# Reading the interface of a minibinder for peptide deformylase

The starting design is a helical minibinder of 94 residues that rests two helices and its C-terminal tail against bacterial peptide deformylase. All structures and outcomes here are model predictions, so experiments might show different effects on binding.

Target sequence: MAIRNIRTNGDEVLRKQCKNVKEITPRTIKLIKDMAETMYEADGVGLAAPQVGILQRIFVIDVFDDEGLRVFINPEILEVSGSQIGEEGCLSVPGESFEVERANYVKVKAFNEKGEEFVLEATELLARAILHENDHLNGKLFIDYVK

Starting binder: DLEKLIKEKESKRKVDILKRLMSILRKLRRSGDDEEVDKEIAKEFKKLLRENFDDPELEKKVLDKDAIRKVIMKLLWNLKEVLSSEKGAYTFKF

Backbone model:
């Protein structure tokens, strides 16, 4: 198990587009495990691969519900609706928090670490987490919504 | 009962309790069937309950790993709800 270095705002990697994962390899599984441990060590509820310097379309989420850790590989947002306003922080923008308006409902398709396709419907904190992490895969930071 | 006690806590104390509960839940999920680790987790959880709640009946409910998980999940749910309504009290990090 390894803790990875979390890249912070100003690092060019956070502004790049991530590439789809073509194959889930032992290296992919190690990355996912390291991402989860890095997220937990930092007291986060989500972490995307570019936040640890890897430009792959992978993020992990644990909002401490009954499902535990969730892994999203090659996520695709199928539907959004509703609205919520809430505080967001980012492990890559330490010491900053702002209210961000997000959709309150998200339908997302992705692959888990076993390579199985799934569709998830999420609301509230989980929806916010999915949308926040998905933005990282496209080079967007939550501070882009301020102002 | 539990909900009442949590709601009466100060925002800063509630945030500390939230973080400690999340830490304990992570340990519980990782422990597998290691009885010594489970006993250590139970001691940590009971200490948290004693330090932050005046409810000896709550400590009696901490009988096994499943009971601990159920109590933690209930406490986490109530704390998330309360803290989300208190602007600036706790910010989830992504």
């Amino acid at each position: 198990m390894a803790i990875r270095n979390i890249r912070t705002n100003g690092d060019e990697v956070l502004r790049k587009q991530c590439k789809n994962v073509k194959e889930i390899t032992p290296r992919t599984i190690k990355l996912i495990k390291d991402m989860a441990e890095t997220m937990y060590e930092a007291d986060g509820v989500g972490l995307a691969a570019p936040q640890v310097g890897i430009l792959q379309r992978i993020f992990v989420i644990d909002v401490f519900d009954d499902e535990g850790l969730r892994v999203f590989i090659n996520p695709e947002i199928l539907e959004v609706s509703g609205s919520q306003i809430g505080e967001e922080g980012c492990l890559s923008v330490p010491g900053e928090s702002f209210e961000v308006e997000r959709a309150n409902y998200v339908k997302v398709k992705a692959f888990n670490e076993k390579g199985e396709e799934f569709v998830l419907e999420a609301t509230e904190l989980l929806a916010r987490a999915i949308l926040h992490e998905n933005d990282h895969l496209n080079g967007k930071l939550f501070i882009d919504y301020v102002k | 009962d539990l909900e009442k006690l949590i709601k009466e806590k100060e925002s800063k104390r509630k945030v500390d309790i939230l973080k400690r509960l999340m830490s304990i839940l992570r340990k519980l999920r990782r422990s597998g069937d290691d009885e010594e680790v489970d006993k250590e987790i139970a001691k940590e959880f009971k200490k948290l309950l004693r330090e932050n709640f005046d409810d000896p009946e709550l400590e009696k409910k901490v009988l096994d790993k499943d009971a601990i998980r159920k109590v933690i999940m209930k406490l986490l749910w109530n704390l998330k709800e309360v803290l989300s309504s208190e602007k600036g009290a706790y910010t989830f990090k992504f």

On binder helix 2, M22 and R26 lie against target F64, while R26, R29 and R30 form salt bridges with target D43, D62 and E37, respectively. Helix 5 meets the target loop running from V63 to D66. The tail hydrogen-bonds to the target's backbone and ends with F94, nestled among target V45, E88, L125, R128, A129 and H132.

Each mutant is built from and compared with the incumbent, the best design so far. Residues belong to the binder unless marked as the target's.

## 1. S84→M

S84, on helix 5, has no lasting contact with the target. The mutant ranks about level with the incumbent, so serine stays. Methionine finds no stable partner either, which probably explains the tie.

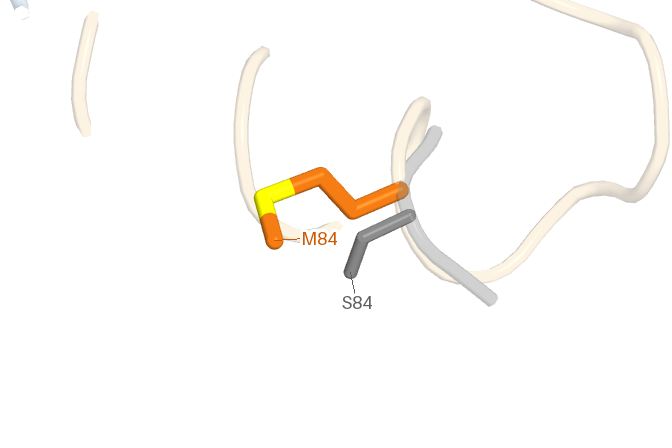
S84→M, with the old side chain gray and the new one orange; target residues, otherwise blue, are too distant to appear. Here and below, any dashes link polar atoms that lie close in one sampled model; the text goes by what most predictions agree on, which may be fewer bonds.

## 2. A42→R, M73→I and K87→P

A42 on helix 3 does not engage the target, M73 on helix 5 rests against target D65, and loop residue K87 grazes target E99. This mutant ranks higher and becomes the incumbent. I73 still meets target D65, while R42 and P87 hold no contact. Proline may stiffen the approach to the tail, but no single mutation can be credited.

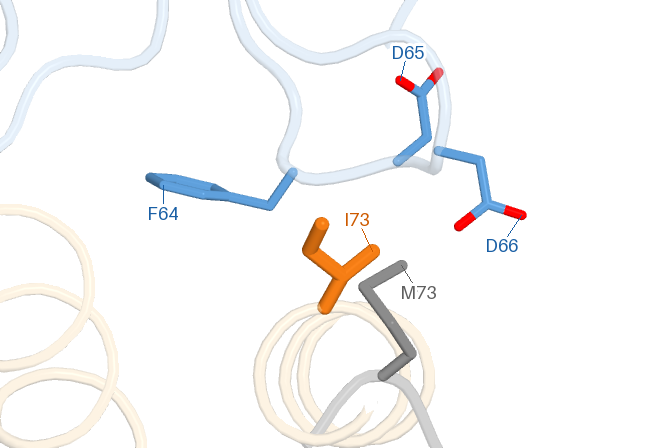
M73→I beside target F64, D65 and D66.

## 3. Y90→H

Y90, in the tail, only brushes target D43. Histidine comes out behind in the prediction and is dropped. It makes no persistent contact, and the loss of so faint a touch hardly explains the result.

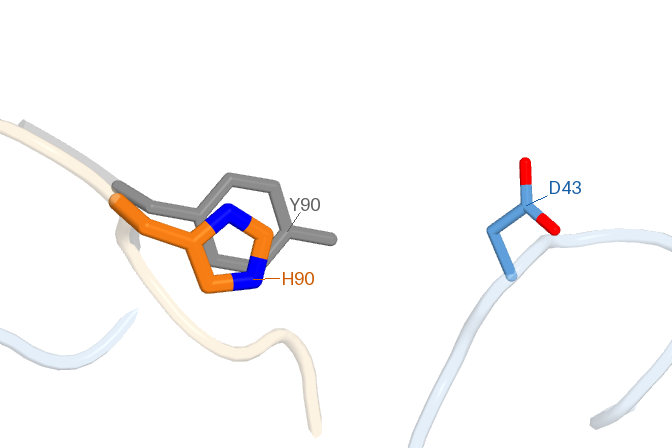
Y90→H near target D43.

## 4. E81→L

E81 on helix 5 sits close to another negative charge, target E124. The mutant ranks lower, leaving the incumbent in place. Leucine has no partner on the target. Any relief from repulsion may be outweighed by the cost of a hydrophobic side chain in polar surroundings.

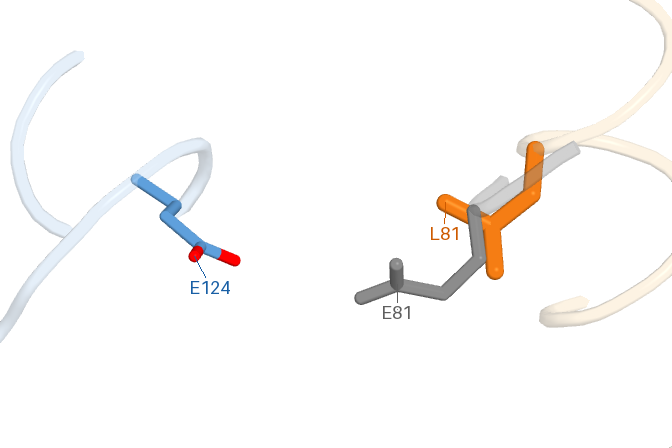
E81→L near target E124.

## 5. L76→M, K80→Q, F92→L and F94→H

On helix 5, L76 touches target F64, while K80 hydrogen-bonds to the backbone of target V63 and leans on target L125. In the tail, F92 lies against target V45 and L125, and F94 fills its pocket.

The mutant ranks far worse and is discarded. It cannot be placed reliably on the target, so there are no new contacts to interpret. A polar ring replacing F94 is a plausible cause, though any of the four mutations could contribute.

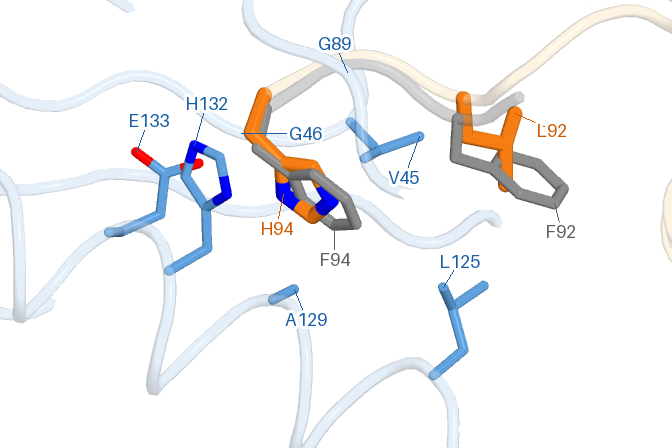
F94→H and F92→L with target V45, G89, L125, A129 and H132.

## 6. S84→M

S84 still lacks a target partner in the incumbent, which now carries R42, I73 and P87. Here methionine comes out ahead in the prediction and is kept. M84 settles against target L125, while L76 loses its packing with target F64. The new hydrophobic contact probably supplies the gain. Since the same mutation was neutral in mutant 1, the intervening changes may have brought this patch within reach.

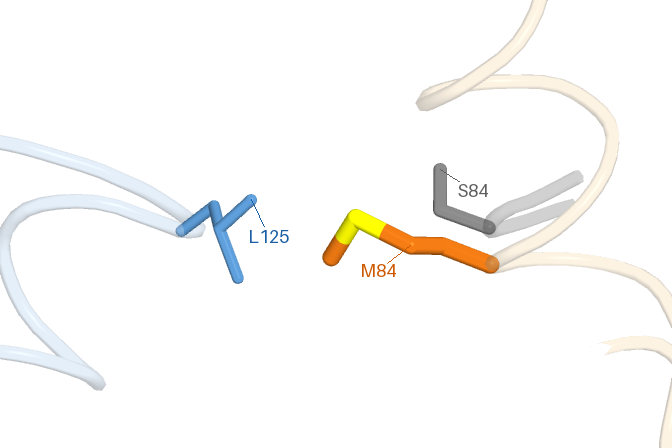
S84→M beside target L125.

## 7. E81→K

E81 remains near the like charge of target E124. With lysine, the design ranks better and takes over as incumbent. K81 forms no stable salt bridge, so the benefit may be longer-range attraction. Leucine also removed the negative charge yet ranked lower, which suggests that being positive, or at least polar, matters here.

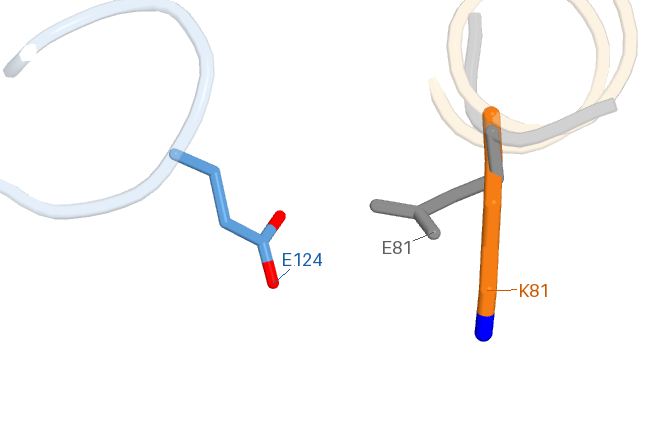
E81→K near target E124.

## 8. K80→Q

K80 donates hydrogen bonds to the backbone of target V63 and F64. Glutamine ranks lower, and lysine stays. Q80 gives up those bonds and rests on target L125. Helix 2 also shifts its contacts away from target F64 and D65 toward target Y40 and D43. In this design, lysine seems to help hold the target loop against both helices.

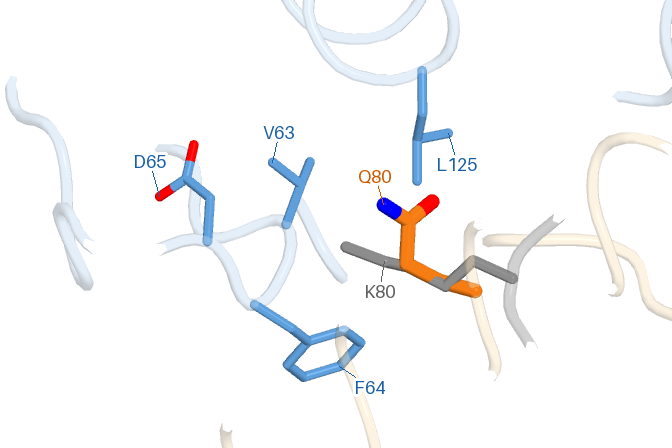
K80→Q with target V63, F64, D65 and L125.

## 9. M22→R

M22 on helix 2 lies against the ring of target F64. The mutant falls far behind in the prediction and is set aside.

R22 touches target Y40 and F64 and hydrogen-bonds to the backbone of target G44 and D62, and L18 and K19 gain contacts too. However, L25, R26 and K80 all lose their hold on target F64. Arginine probably disrupts the cluster around that ring, at a cost the added bonds do not repay.

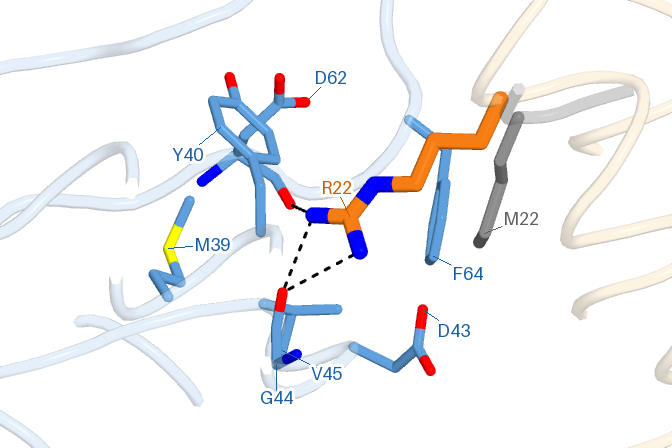
M22→R among target Y40, D43, G44, D62 and F64.

## 10. L25→F, M84→K, G88→H and F94→N

L25 on helix 2 meets target F64, M84 meets target L125, loop residue G88 skims target E87, and F94 occupies its pocket. Together the mutations rank far lower, and none is kept.

F25 stays on target F64 and H88 hydrogen-bonds to target E87, but K84 loses target L125. N94 retains its backbone bonds, yet its packing shrinks to target H132 alone. An underfilled pocket is a likely contributor, although the other mutations may share the blame.

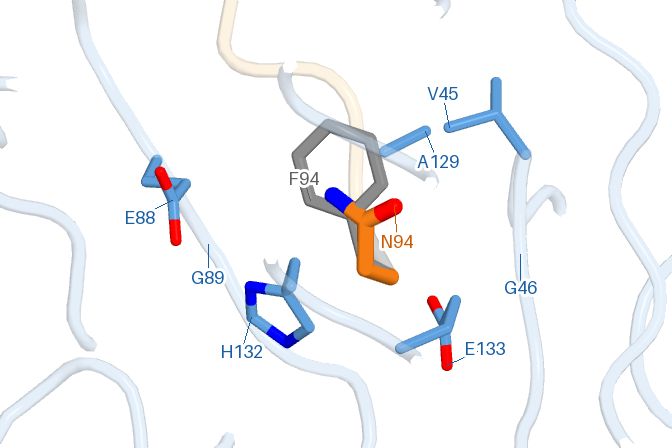
F94→N among target V45, E88, G89, A129 and H132.

## 11. L25→W

L25 is part of the cluster around target F64. Tryptophan ranks worse, so leucine remains. W25 reaches both target Y40 and F64, but R26 leaves target F64 and R29 loses its bonds to target D62 and D65. Although new salt bridges form elsewhere, the bulky ring appears to push helix 2 out of its favored position.

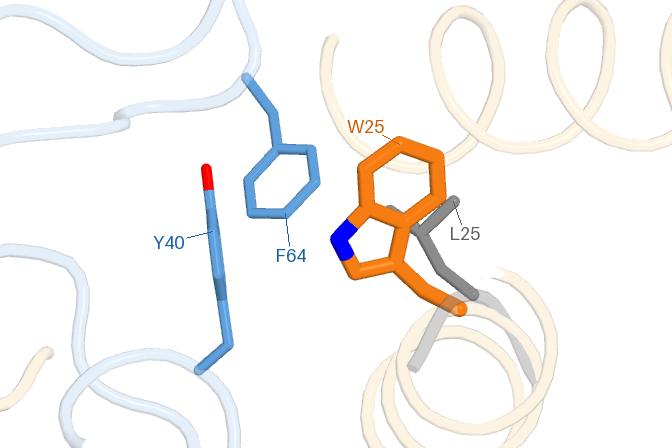
L25→W with target Y40 and F64, the old binder superimposed on the new pose.

## 12. R29→K

R29 on helix 2 pairs with target D62 and hydrogen-bonds to the backbone of target D65. The mutant comes out behind in the prediction and is not retained. K29 preserves the salt bridge but not the backbone bond. Charge alone seems insufficient here, since arginine's branched end can serve both partners at once.

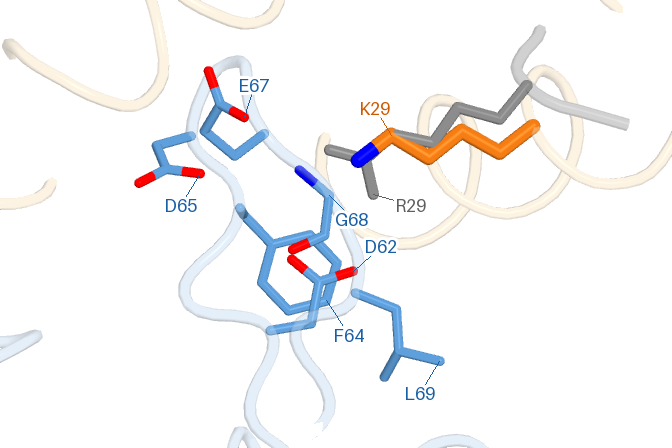
R29→K beside target D62, F64, D65 and their neighbors.

## 13. M22→L, R69→E, L76→I and T91→K

M22 presses on target F64, which L76 only grazes. R69 on helix 5 pairs with target D66. In the tail, T91 hydrogen-bonds to target E87 and also touches target E88 and S97.

This combination ranks much lower, and the incumbent stands. The prediction settles on no trustworthy arrangement of the complex. Repulsion between E69 and target D66 is one possible cause, but it cannot be separated from the other changes.

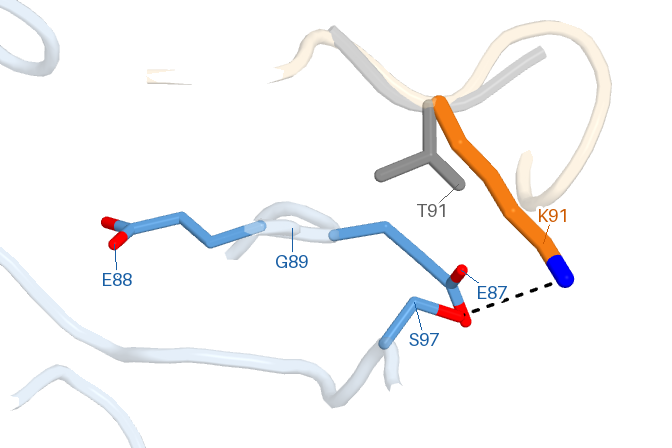
T91→K with target E87, E88, G89 and S97.

## 14. G88→M

G88, in the loop leading into the tail, makes glancing contact with target E87. Methionine ranks far worse, so glycine stays. M88 touches the same residue just as lightly, leaving the drop unexplained by contacts. Glycine can adopt backbone angles that other residues resist, and the loop may need them. If so, G88→H could also have hurt mutant 10.

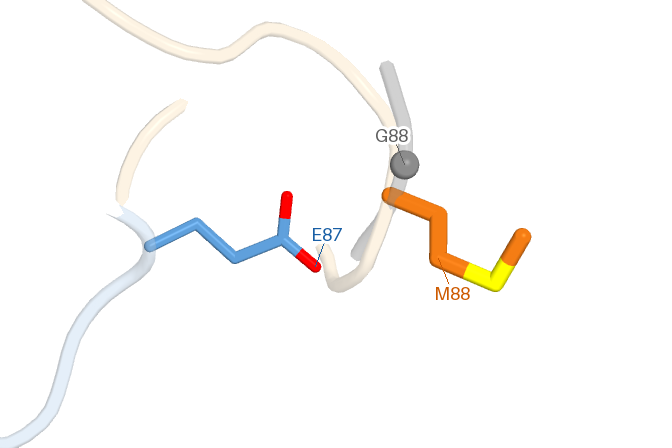
G88→M near target E87.

## 15. R26→L, L76→I, K80→Q and F92→P

R26 now pairs with target E37 and lies against target Y40 and F64. L76 brushes target F64, and K80 bonds to the backbone of target V63 and F64. F92 touches target V45 and L125 and shares a backbone hydrogen bond with target G89. The mutant ranks higher, and all four mutations enter the incumbent.

L26 keeps both aromatic contacts, I76 sits more firmly on target F64, and Q80 bonds to target V63. P92 retains the contacts with target G89 and L125. Snugger hydrophobic packing and a stiffer tail could both help. K80→Q ranked lower alone, so its cost may be offset or removed in this company.

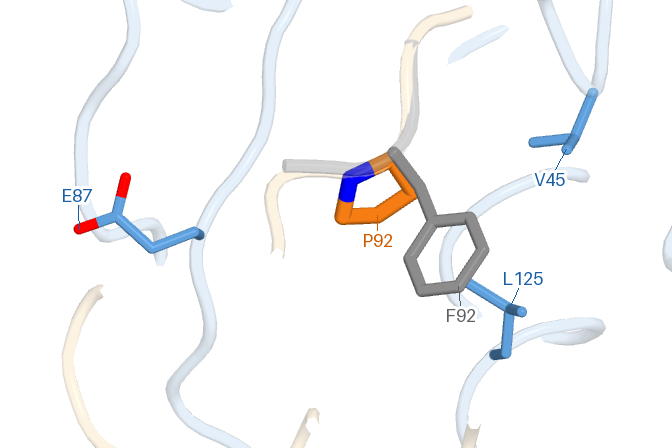
F92→P with target V45, E87 and L125.

## 16. L25→R

L25 still rests on target F64. Arginine finishes behind in the prediction and is dropped. R25 keeps that contact, but R29 trades its bond to the backbone of target D65 for one to target Y40. As with tryptophan, a larger side chain here seems to pull R29 away from the loop.

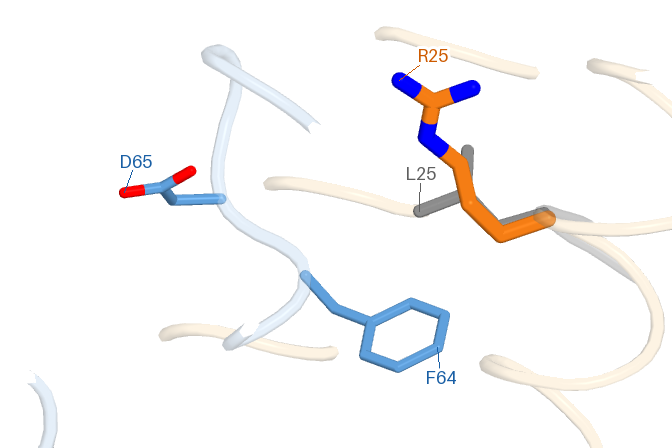
L25→R beside target F64 and D65.

## 17. R30→P, I73→K, Q80→Y and F94→V

R30 pairs with target E37, I73 lies on target D65 and D66, Q80 bonds to target V63, and F94 sits in its pocket. The result ranks far lower and is discarded.

P30 loses its salt bridge, as does the unchanged R69. K73 only skims the target loop, and Y80 leans on target L125 without the backbone bond. V94 remains in the pocket but loses target Q51, L91, L125 and R128. Its small size may matter, as may a proline in helix 2, but the effects are entangled.

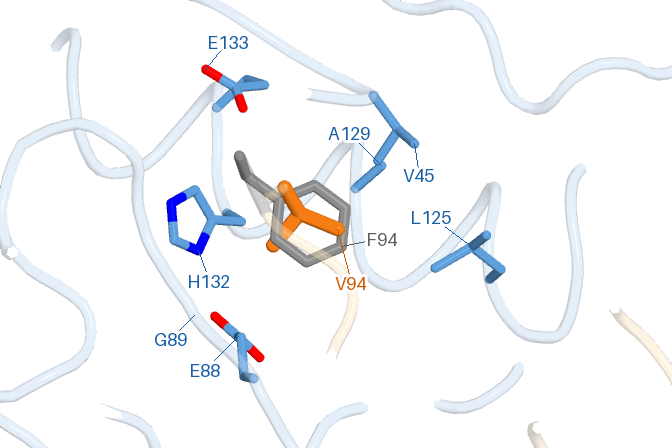
F94→V among target V45, E88, L125, A129 and H132.

## 18. L26→V, R69→A, T91→P and P92→H

L26 touches target Y40 and F64, and R69 pairs with target D66. T91 lies along target E87, E88 and S97, while P92 meets target G89 and L125. The mutant ranks worse, so the incumbent holds.

V26 keeps its partners and H92 adds target V45, but A69 loses the salt bridge and P91 loses target E88. Elsewhere, R29, Q80 and M84 release target D62, V63 and L125, respectively. These scattered losses probably outweigh the gains, with no single mutation clearly responsible.

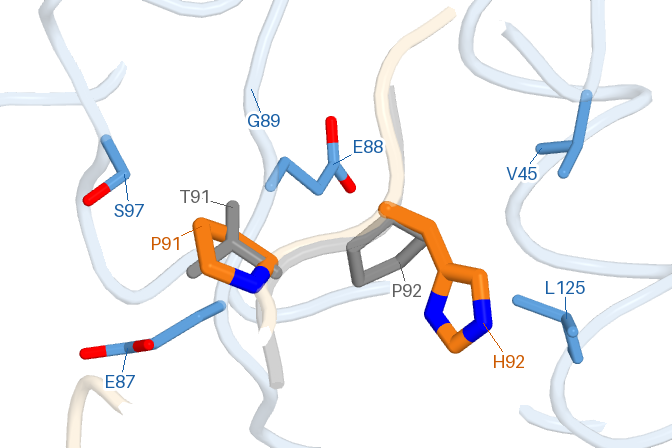
P92→H and T91→P with target V45, E87, E88, G89, S97 and L125.

## The final design and what the target favors

Mutant 15 is the best overall, ranking far higher than the start, with a confidently predicted interface. It carries R26→L, A42→R, M73→I, L76→I, K80→Q, E81→K, S84→M, K87→P and F92→P.

Final binder: DLEKLIKEKESKRKVDILKRLMSILLKLRRSGDDEEVDKEIRKEFKKLLRENFDDPELEKKVLDKDAIRKVIIKLIWNLQKVLMSEPGAYTPKF

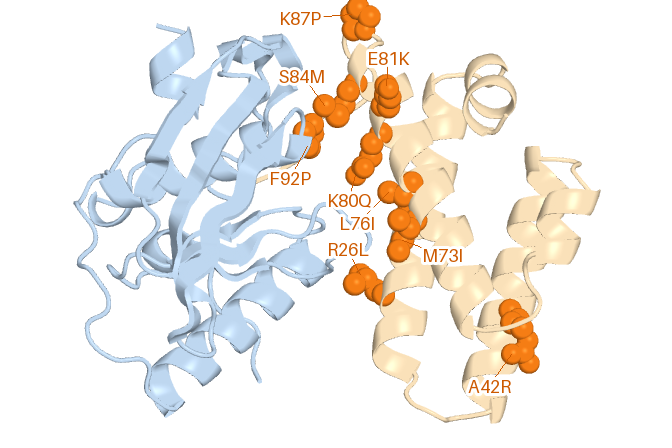
The final complex, with the target pale blue, the binder pale orange and side chains that differ from the start as orange spheres.

The predictions favor a tail whose backbone pairs with target V45, G89 and L91, with F94 filling the pocket. Every mutant with a smaller or more polar residue at 94 ranks far lower, although none changes that position alone. Position 92 can take proline as well as phenylalanine, while G88 and Y90 are best retained despite their faint contacts.

Around target F64, the predictions prefer medium-sized hydrophobic side chains, as in M22, L25, L26 and I76. Arginine at 22 or 25 and tryptophan at 25 are disfavored, even when they add contacts. M84 offers further hydrophobic packing when it can reach target L125.

Along the target's acidic rim, the favored design places R29, R30 and R69 opposite target D62, E37 and D66, with a hydrogen-bond donor at 80 facing the backbone of target V63. The particular side chain matters as well: the predictions favor arginine over lysine at 29, and lysine over either glutamate or leucine at 81.